User: What is the target, and where does the binder sit? Here are the starting sequences.

Target: MWKKFSNYAVFRHPENGKWFALLMEPTWEELHLPGEGKTEILEVKYPANLKQELGGIPGILPAYHMNRNNWISVLADGSVPEEIIRRVLETSWQLTEK

Binder: QEEDLSDLEANATSRSRRRIRLILRWARRRGAGITVIRKGPKGKLGKEEIEKIIELYADILEPNKDDPAYQKSPKKFIKDLIKDLQQ

A model of the two together, with the target as the first chain:
């Protein structure tokens, strides 16, 4: 039974324990977007001065439950290219190394 | 832990599985710590899951240090996050 319910994950640096990413399973309704059921989002730390690099990509959203000045939400449903997923992970990892 | 990560990918919507696999693979290559938090039967977090979130947040809450609402009361932030996730 418990294995059938939504999970989420927190991703942390091994040395300093800082969170650099989260996976969550909100409903489309919870994201205030059209659609039925759940989707998955990747949340990463992303500085305001670099968000311009991601401008215009439809699957990049304001942060969900995290600080919107320092975090973004990225749809993990295939709408965002894999290269963008890798880039945002790398950026957040580097920002949180210290 | 391995079972938890396998469940995370397996329980994802079919459209998201490839991206979830990519993310997990990326994180594992970097040696990231990955903590899976499970919701209960009605989407509610159990006592153990709530305590795990509080512990992680109290000790390593760097991501929200610049938000005045969260800097003022980390415990309240954790409660609000849990409440919203339990919707």
């Amino acid at each position: 039974m418990w294995k059938k319910f939504s999970n989420y994950a927190v991703f942390r640096h091994p040395e300093n324990g800082k969170w650099f990413a989260l996976l969550m399973e909100p409903t489309w309704e919870e994201l205030h977007l059209p659609g039925e059921g759940k989707t998955e989002i990747l949340e990463v730390k992303y500085p305001a001065n670099l968000k311009q690099e991601l401008g215009g990509i439809p699957g990049i959203l304001p942060a969900y439950h995290m600080n919107r000045n320092n975090w973004i939400s990225v749809l993990a449903d295939g709408s965002v290219p894999e290269e963008i997923i890798r880039r945002v992970l790398e950026t957040s990892w580097q920002l949180t190394e210290k | 832990q391995e079972e938890d990560l396998s469940d995370l990918e397996a329980n994802a919507t079919s459209r998201s599985r490839r991206r979830i696999r990519l993310i997990l693979r990326w994180a594992r290559r970097r040696g990231a710590g990955i903590t899976v938090i499970r919701k209960g039967p009605k989407g509610k977090l159990g006592k153990e899951e709530i305590e795990k979130i509080i512990e992680l947040y109290a000790d390593i809450l760097e991501p929200n240090k610049d938000d005045p609402a969260y800097q003022k009361s980390p415990k309240k932030f954790i409660k609000d996050l849990i409440k919203d996730l339990q919707q």

Model: The target is an MmcQ/YjbR family DNA-binding protein from Faecalibaculum rodentium. Its site spans a sheet, a neighbouring helix and several loops. The 87-residue minibinder lays helix 2 against target F11, I85, L89 and W93, and pairs its strand with the target strand running from Y8 to R12. All structures and effects of edits here are inferred from computation, not measured.

User: What do the binder edits N to L at position 11, A to G at 32 and L to I at 81 do?

Model: Predicted affinity falls. Binder loop residue A32 rests on target F20, which glycine only grazes, and the pose shifts. Losing that methyl group may matter, though simultaneous edits obscure the cause.

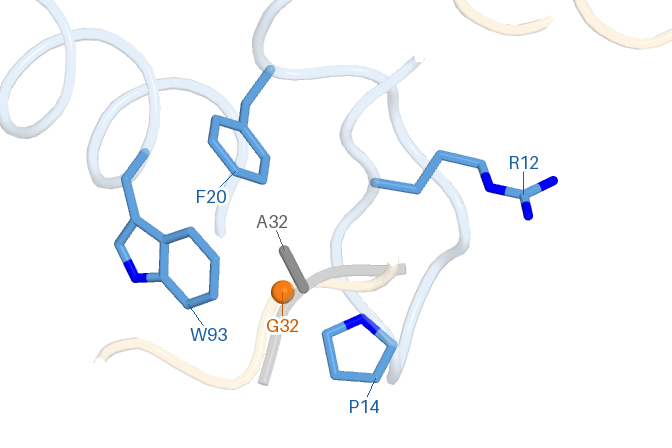
A to G at position 32, old side chain gray and new orange, with target R12, P14, F20 and W93 in blue. In every panel, a dashed line is a polar contact in that particular model; some don't hold up in repeat predictions, and the text doesn't count them.

User: What about I to W at position 37, I to V at 60 and P to Y at 63?

Model: Predicted affinity is about level, so the start remains the running best. Binder W37 preserves the strand pairing. In the binder's loop, V60 gives up target R12, G17 and W19 while Y63 gains K18, possibly compensating.

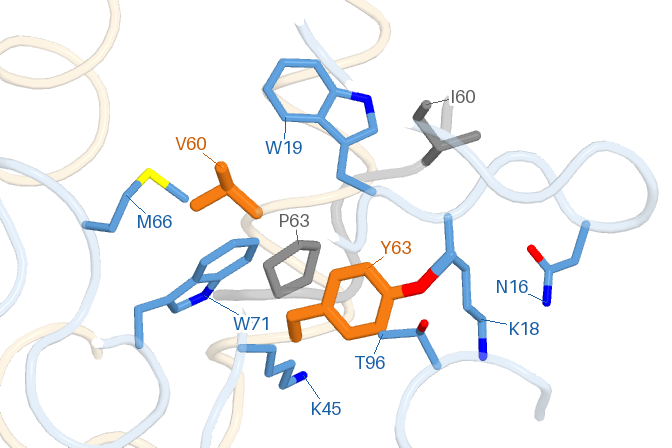
P to Y at position 63 and I to V at 60, with target K18, W19 and M66.

User: And R to D at position 15, R to A at 18 and L to I at 81?

Model: This candidate is expected to bind about as well, and is not kept. On binder helix 2, D15 settles against target D77, which arginine only brushed. Positions 18 and 81 lack lasting contacts before and after, which may explain their tolerance.

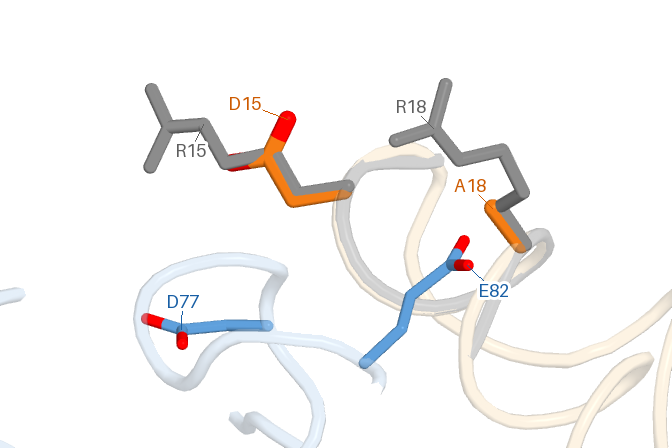
R to D at position 15 and R to A at 18, with target D77 and E82.

User: How about P to K at position 41, I to H at 60 and D to H at 84?

Model: Predicted affinity hardly moves, and the start stays. In a shifted pose, binder H60 adds hydrogen bonding to target W19, while H84 loses the aspartate's bond to target H65. These may cancel.

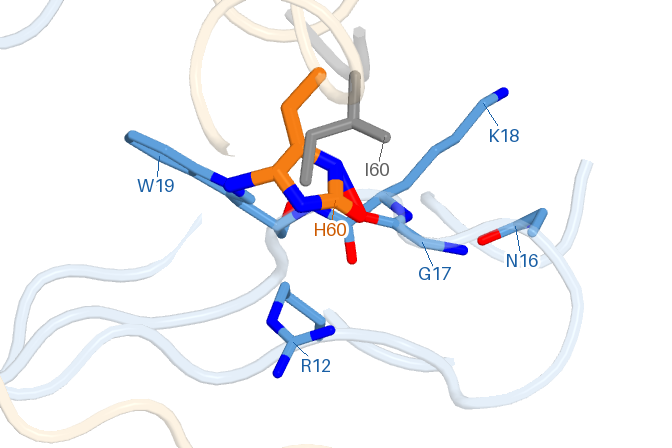
I to H at position 60, with target R12, K18 and W19.

User: What follows from Q to P at position 71, K to R at 76 and L to M at 81?

Model: Predicted affinity rises, making this the running best. None of these helix 4 positions had a lasting contact. Now the pose shifts, with binder P71 meeting target M66 and binder M81 meeting target Y8, while R76 stays free. Flexible methionine suits aromatic rings, so added nonpolar contact plausibly helps.

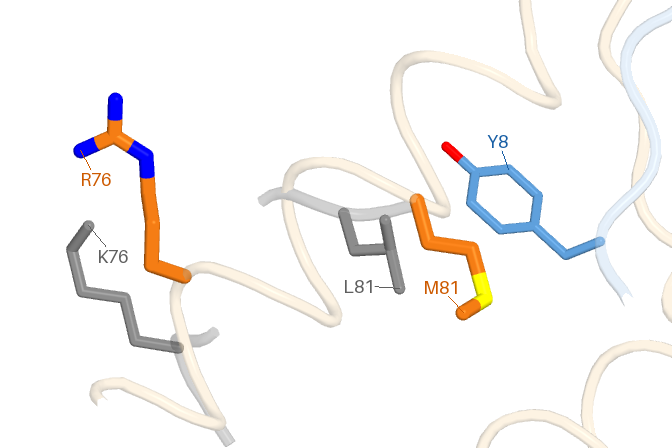
L to M at position 81 and K to R at 76, with target Y8 and the old binder overlaid on the new pose.

User: From there, what about T to P at position 13, T to F at 35 and I to F at 60?

Model: A weaker binder is expected. Binder loop residue T13 hydrogen-bonds to target E40 through backbone and side chain, whereas proline can donate through neither. On the strand, F35 keeps its backbone pairing but loses threonine's bond to target R12. Either loss could contribute.

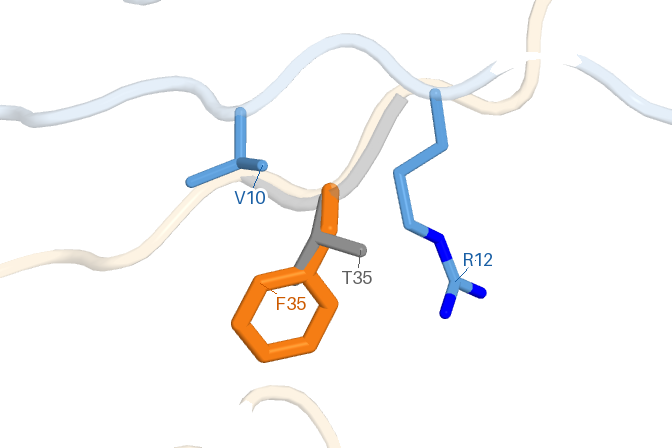
T to F at position 35, with target V10 and R12.

User: And R to D at position 19, W to F at 26 and D to E at 80?

Model: Predicted affinity falls sharply. Binder R19, on helix 2, forms a salt bridge with target E82. Aspartate loses it and sits near target D77, where like charges probably repel. Binder F26 retains the tryptophan's partners, while E80 slips from target H65.

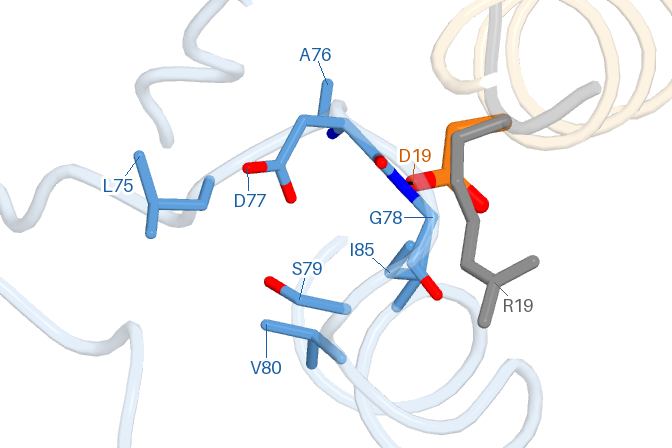
R to D at position 19, with target A76, D77, G78 and I85.

User: What of A to G at position 12, Y to F at 70 and L to I at 85?

Model: This is expected to be a much weaker binder. Lacking a hydroxyl, binder F70 loses the hydrogen bond to target W19's backbone, and binder I85 leaves target Y8. Binder G12 and T13 largely release target E40, perhaps because glycine loosens their loop.

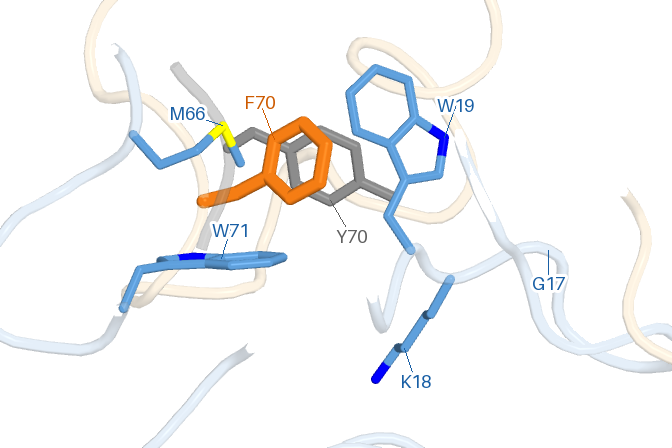
Y to F at position 70, with target W19 and M66.

User: How do T to N at position 13, R to I at 30 and A to V at 69 fare?

Model: There is a large fall in predicted affinity. Binder N13 still bonds to target E40. On helix 2, I30 touches target W93 but cannot replace arginine's salt bridge to E90. That loss, or the accompanying pose shift that strips helix 4 contacts, may be responsible.

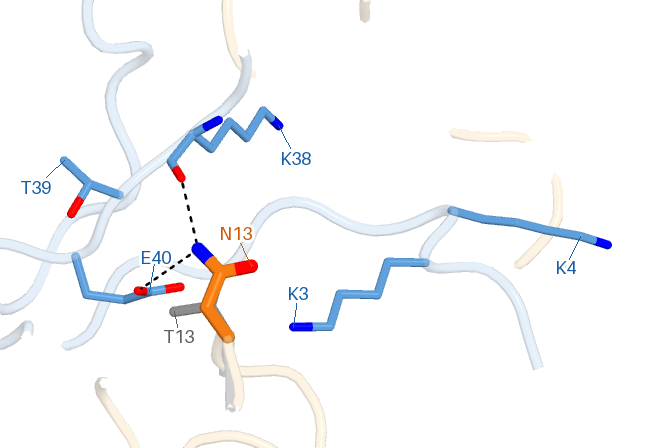
T to N at position 13, with target K38 and E40.

User: And N to Y at position 11, I to M at 23 and D to L at 59?

Model: Predicted affinity falls. Binder I23, on helix 2, nestles among target F11, L23, L42, I85 and L89. Methionine retains only L42, suggesting that the branched shape fits better. Binder L59 also forfeits a salt bridge to target R12.

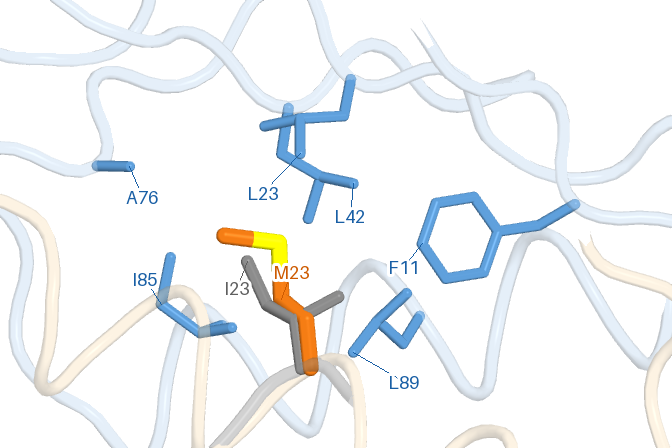
I to M at position 23, with target F11, L23, L42, I85 and L89.

User: What about R to K at position 15, R to L at 30 and D to R at 67?

Model: The candidate is expected to be a weaker binder. Binder L30 lies against target E90 and W93 without the salt bridge, again suggesting that charge matters there. The pose also shifts, drawing binder L22 off target I85 and R86.

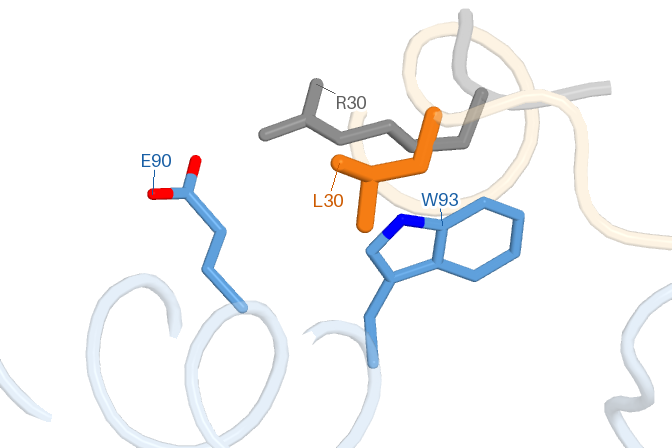
R to L at position 30, with target E90 and W93.

User: And T to M at position 13, R to H at 30 and I to V at 60?

Model: Predicted affinity drops. Binder M13 keeps the backbone bond to target E40 but lacks threonine's bonding hydroxyl, and binder H30 loses the bridge to target E90. Binder V60 still touches target W19, so the polar losses seem likelier causes.

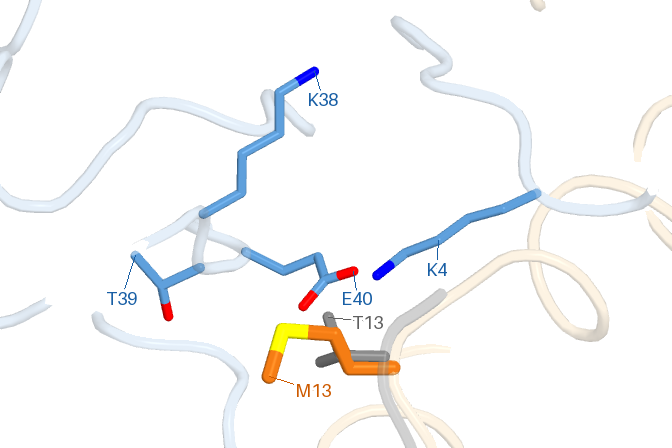
T to M at position 13, with target K38 and E40.

User: What comes of Y to E at position 70, P to A at 74 and D to E at 80?

Model: This is expected to be a stronger binder, and becomes the running best. Along helix 4, E70 trades target W19 for hydrogen bonds to N70 and W71, A74 picks up target W19, and E80 stays against target H65. The helix may now match polar and nonpolar partners better, though no edit earns sole credit.

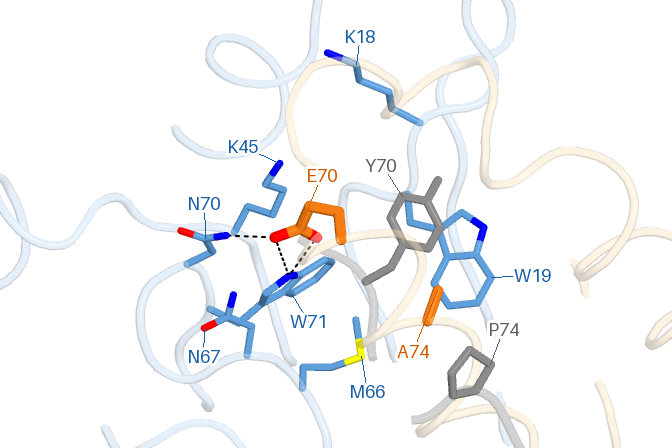
Y to E at position 70 and P to A at 74, with target W19, N70 and W71.

User: On that design, what about R to M at position 15, R to K at 30 and D to E at 59?

Model: Predicted affinity falls. Binder K30 retains the bridge to target E90, and binder E59 gains one to target R12, so the edited contacts do not explain it. Elsewhere, contacts with target N16 and N70 are lost.

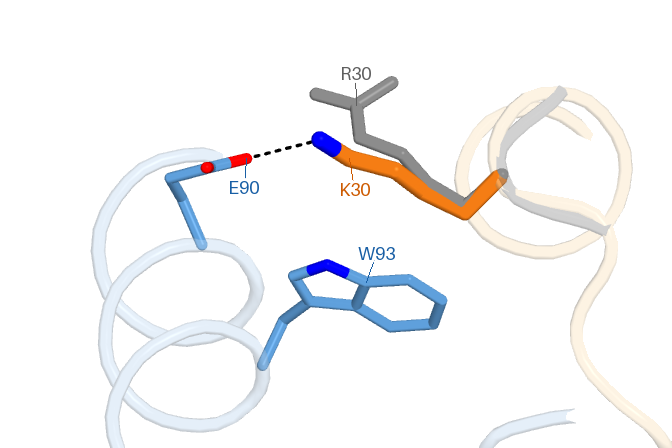
R to K at position 30, with target E90 and W93.

User: And I to F at position 20, K to R at 39 and S to G at 73?

Model: A much weaker binder is predicted. Binder F20 keeps isoleucine's partners, but loop residue R39 loses backbone pairing with target S6, and G73 loses serine's bond to target N67. Binder T13 also releases target E40, so the damage may be distributed.

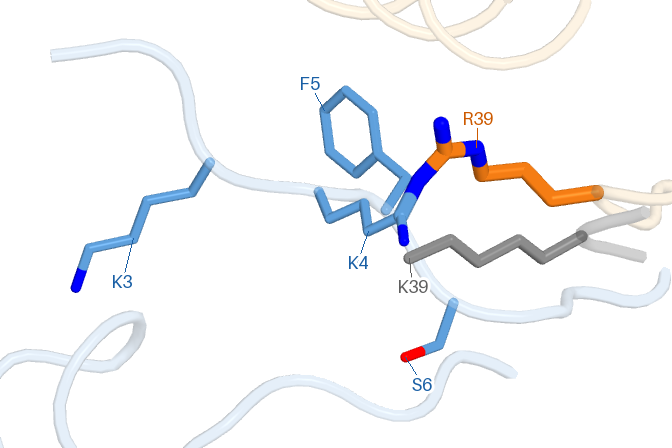
K to R at position 39, with target F5 and S6.

User: How about L to M at position 8, K to R at 39 and F to V at 77?

Model: Predicted affinity declines. Binder F77, on helix 4, spans target Y8, W19, L22, M24 and M66, while the smaller valine reaches only W19 and M66. Binder R39 again loses target S6. These losses apparently outweigh the new contacts of M8 on helix 1.

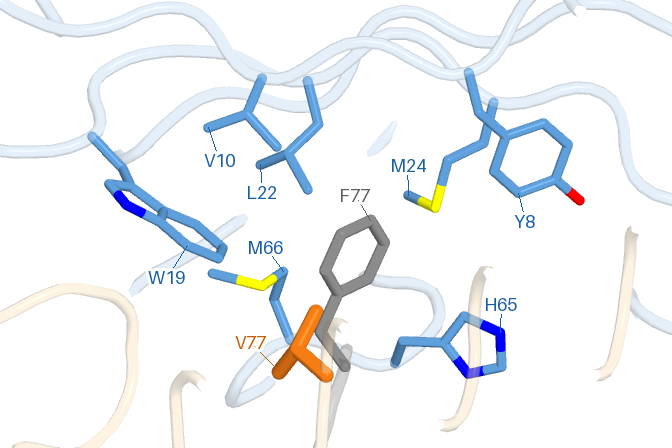
F to V at position 77, with target Y8, W19, L22, M24 and M66.

User: What of I to V at position 37, I to Q at 60 and F to N at 77?

Model: Predicted affinity falls steeply. Polar binder N77 leaves phenylalanine's hydrophobic patch and bonds to target H65's backbone. Binder V37 stays paired and Q60 gains hydrogen bonds, which points to the vacated patch as the likely cost.

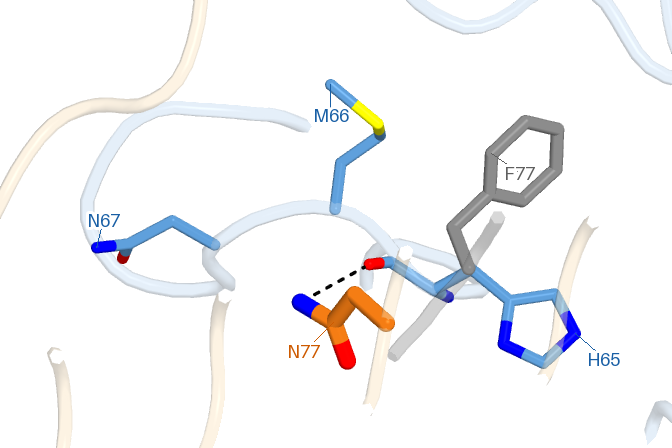
F to N at position 77, with target H65, M66 and N67 and the old binder overlaid on the new pose.

User: And I to T at position 37, R to L at 38 and F to I at 77?

Model: It is expected to be a far weaker binder. Binder T37 stays paired and L38 meets target N7, but I77 holds no lasting contact, the pose shifts and binder T13 releases target E40. Hydrophobicity alone seems insufficient at 77.

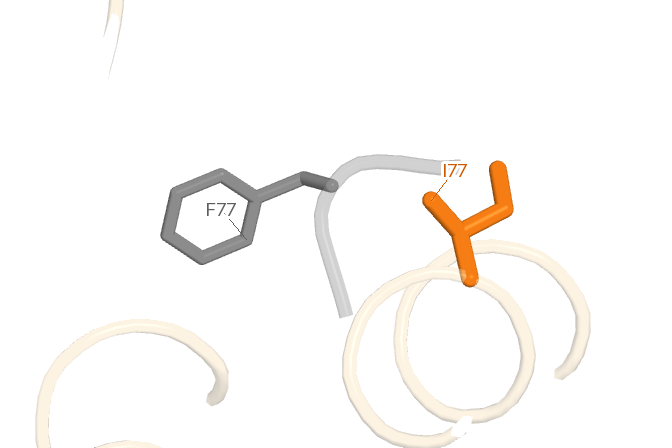
F to I at position 77, with no target residues drawn.

User: Which design is best overall?

Model: The one carrying Y to E at position 70, Q to P at 71, P to A at 74, K to R at 76, D to E at 80 and L to M at 81, all in helix 4. It is expected to be a much stronger binder than the start, with a confidently modelled interface.

Its sequence: QEEDLSDLEANATSRSRRRIRLILRWARRRGAGITVIRKGPKGKLGKEEIEKIIELYADILEPNKDDPAEPKSAKRFIKEMIKDLQQ

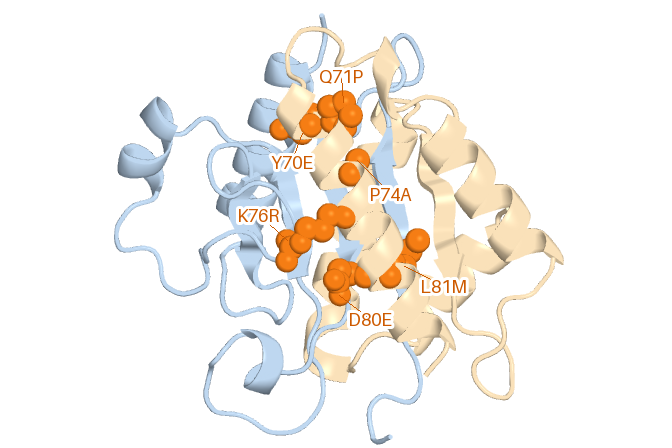
The final complex, target pale blue and binder pale orange, with changed side chains as orange spheres.

User: What does this target want from a binder?

Model: Since edits come in groups, individual preferences are inferences. On binder helix 2, the predictions favor arginines at 19 and 30, facing target E82 and E90, with branched I23 and aromatic W26 covering the hydrophobic surface between them. They also favor binder T13 bonding to target E40, and backbone pairing that extends through binder K39.

On helix 4, they favor a large aromatic residue at 77, nonpolar A74 and M81 against target W19 and Y8, and a hydrogen-bonding side chain at 70. They disfavor an acid at 19, replacing arginine at 30, smaller or polar residues at 77, and edits that loosen the binder's loop from target E40.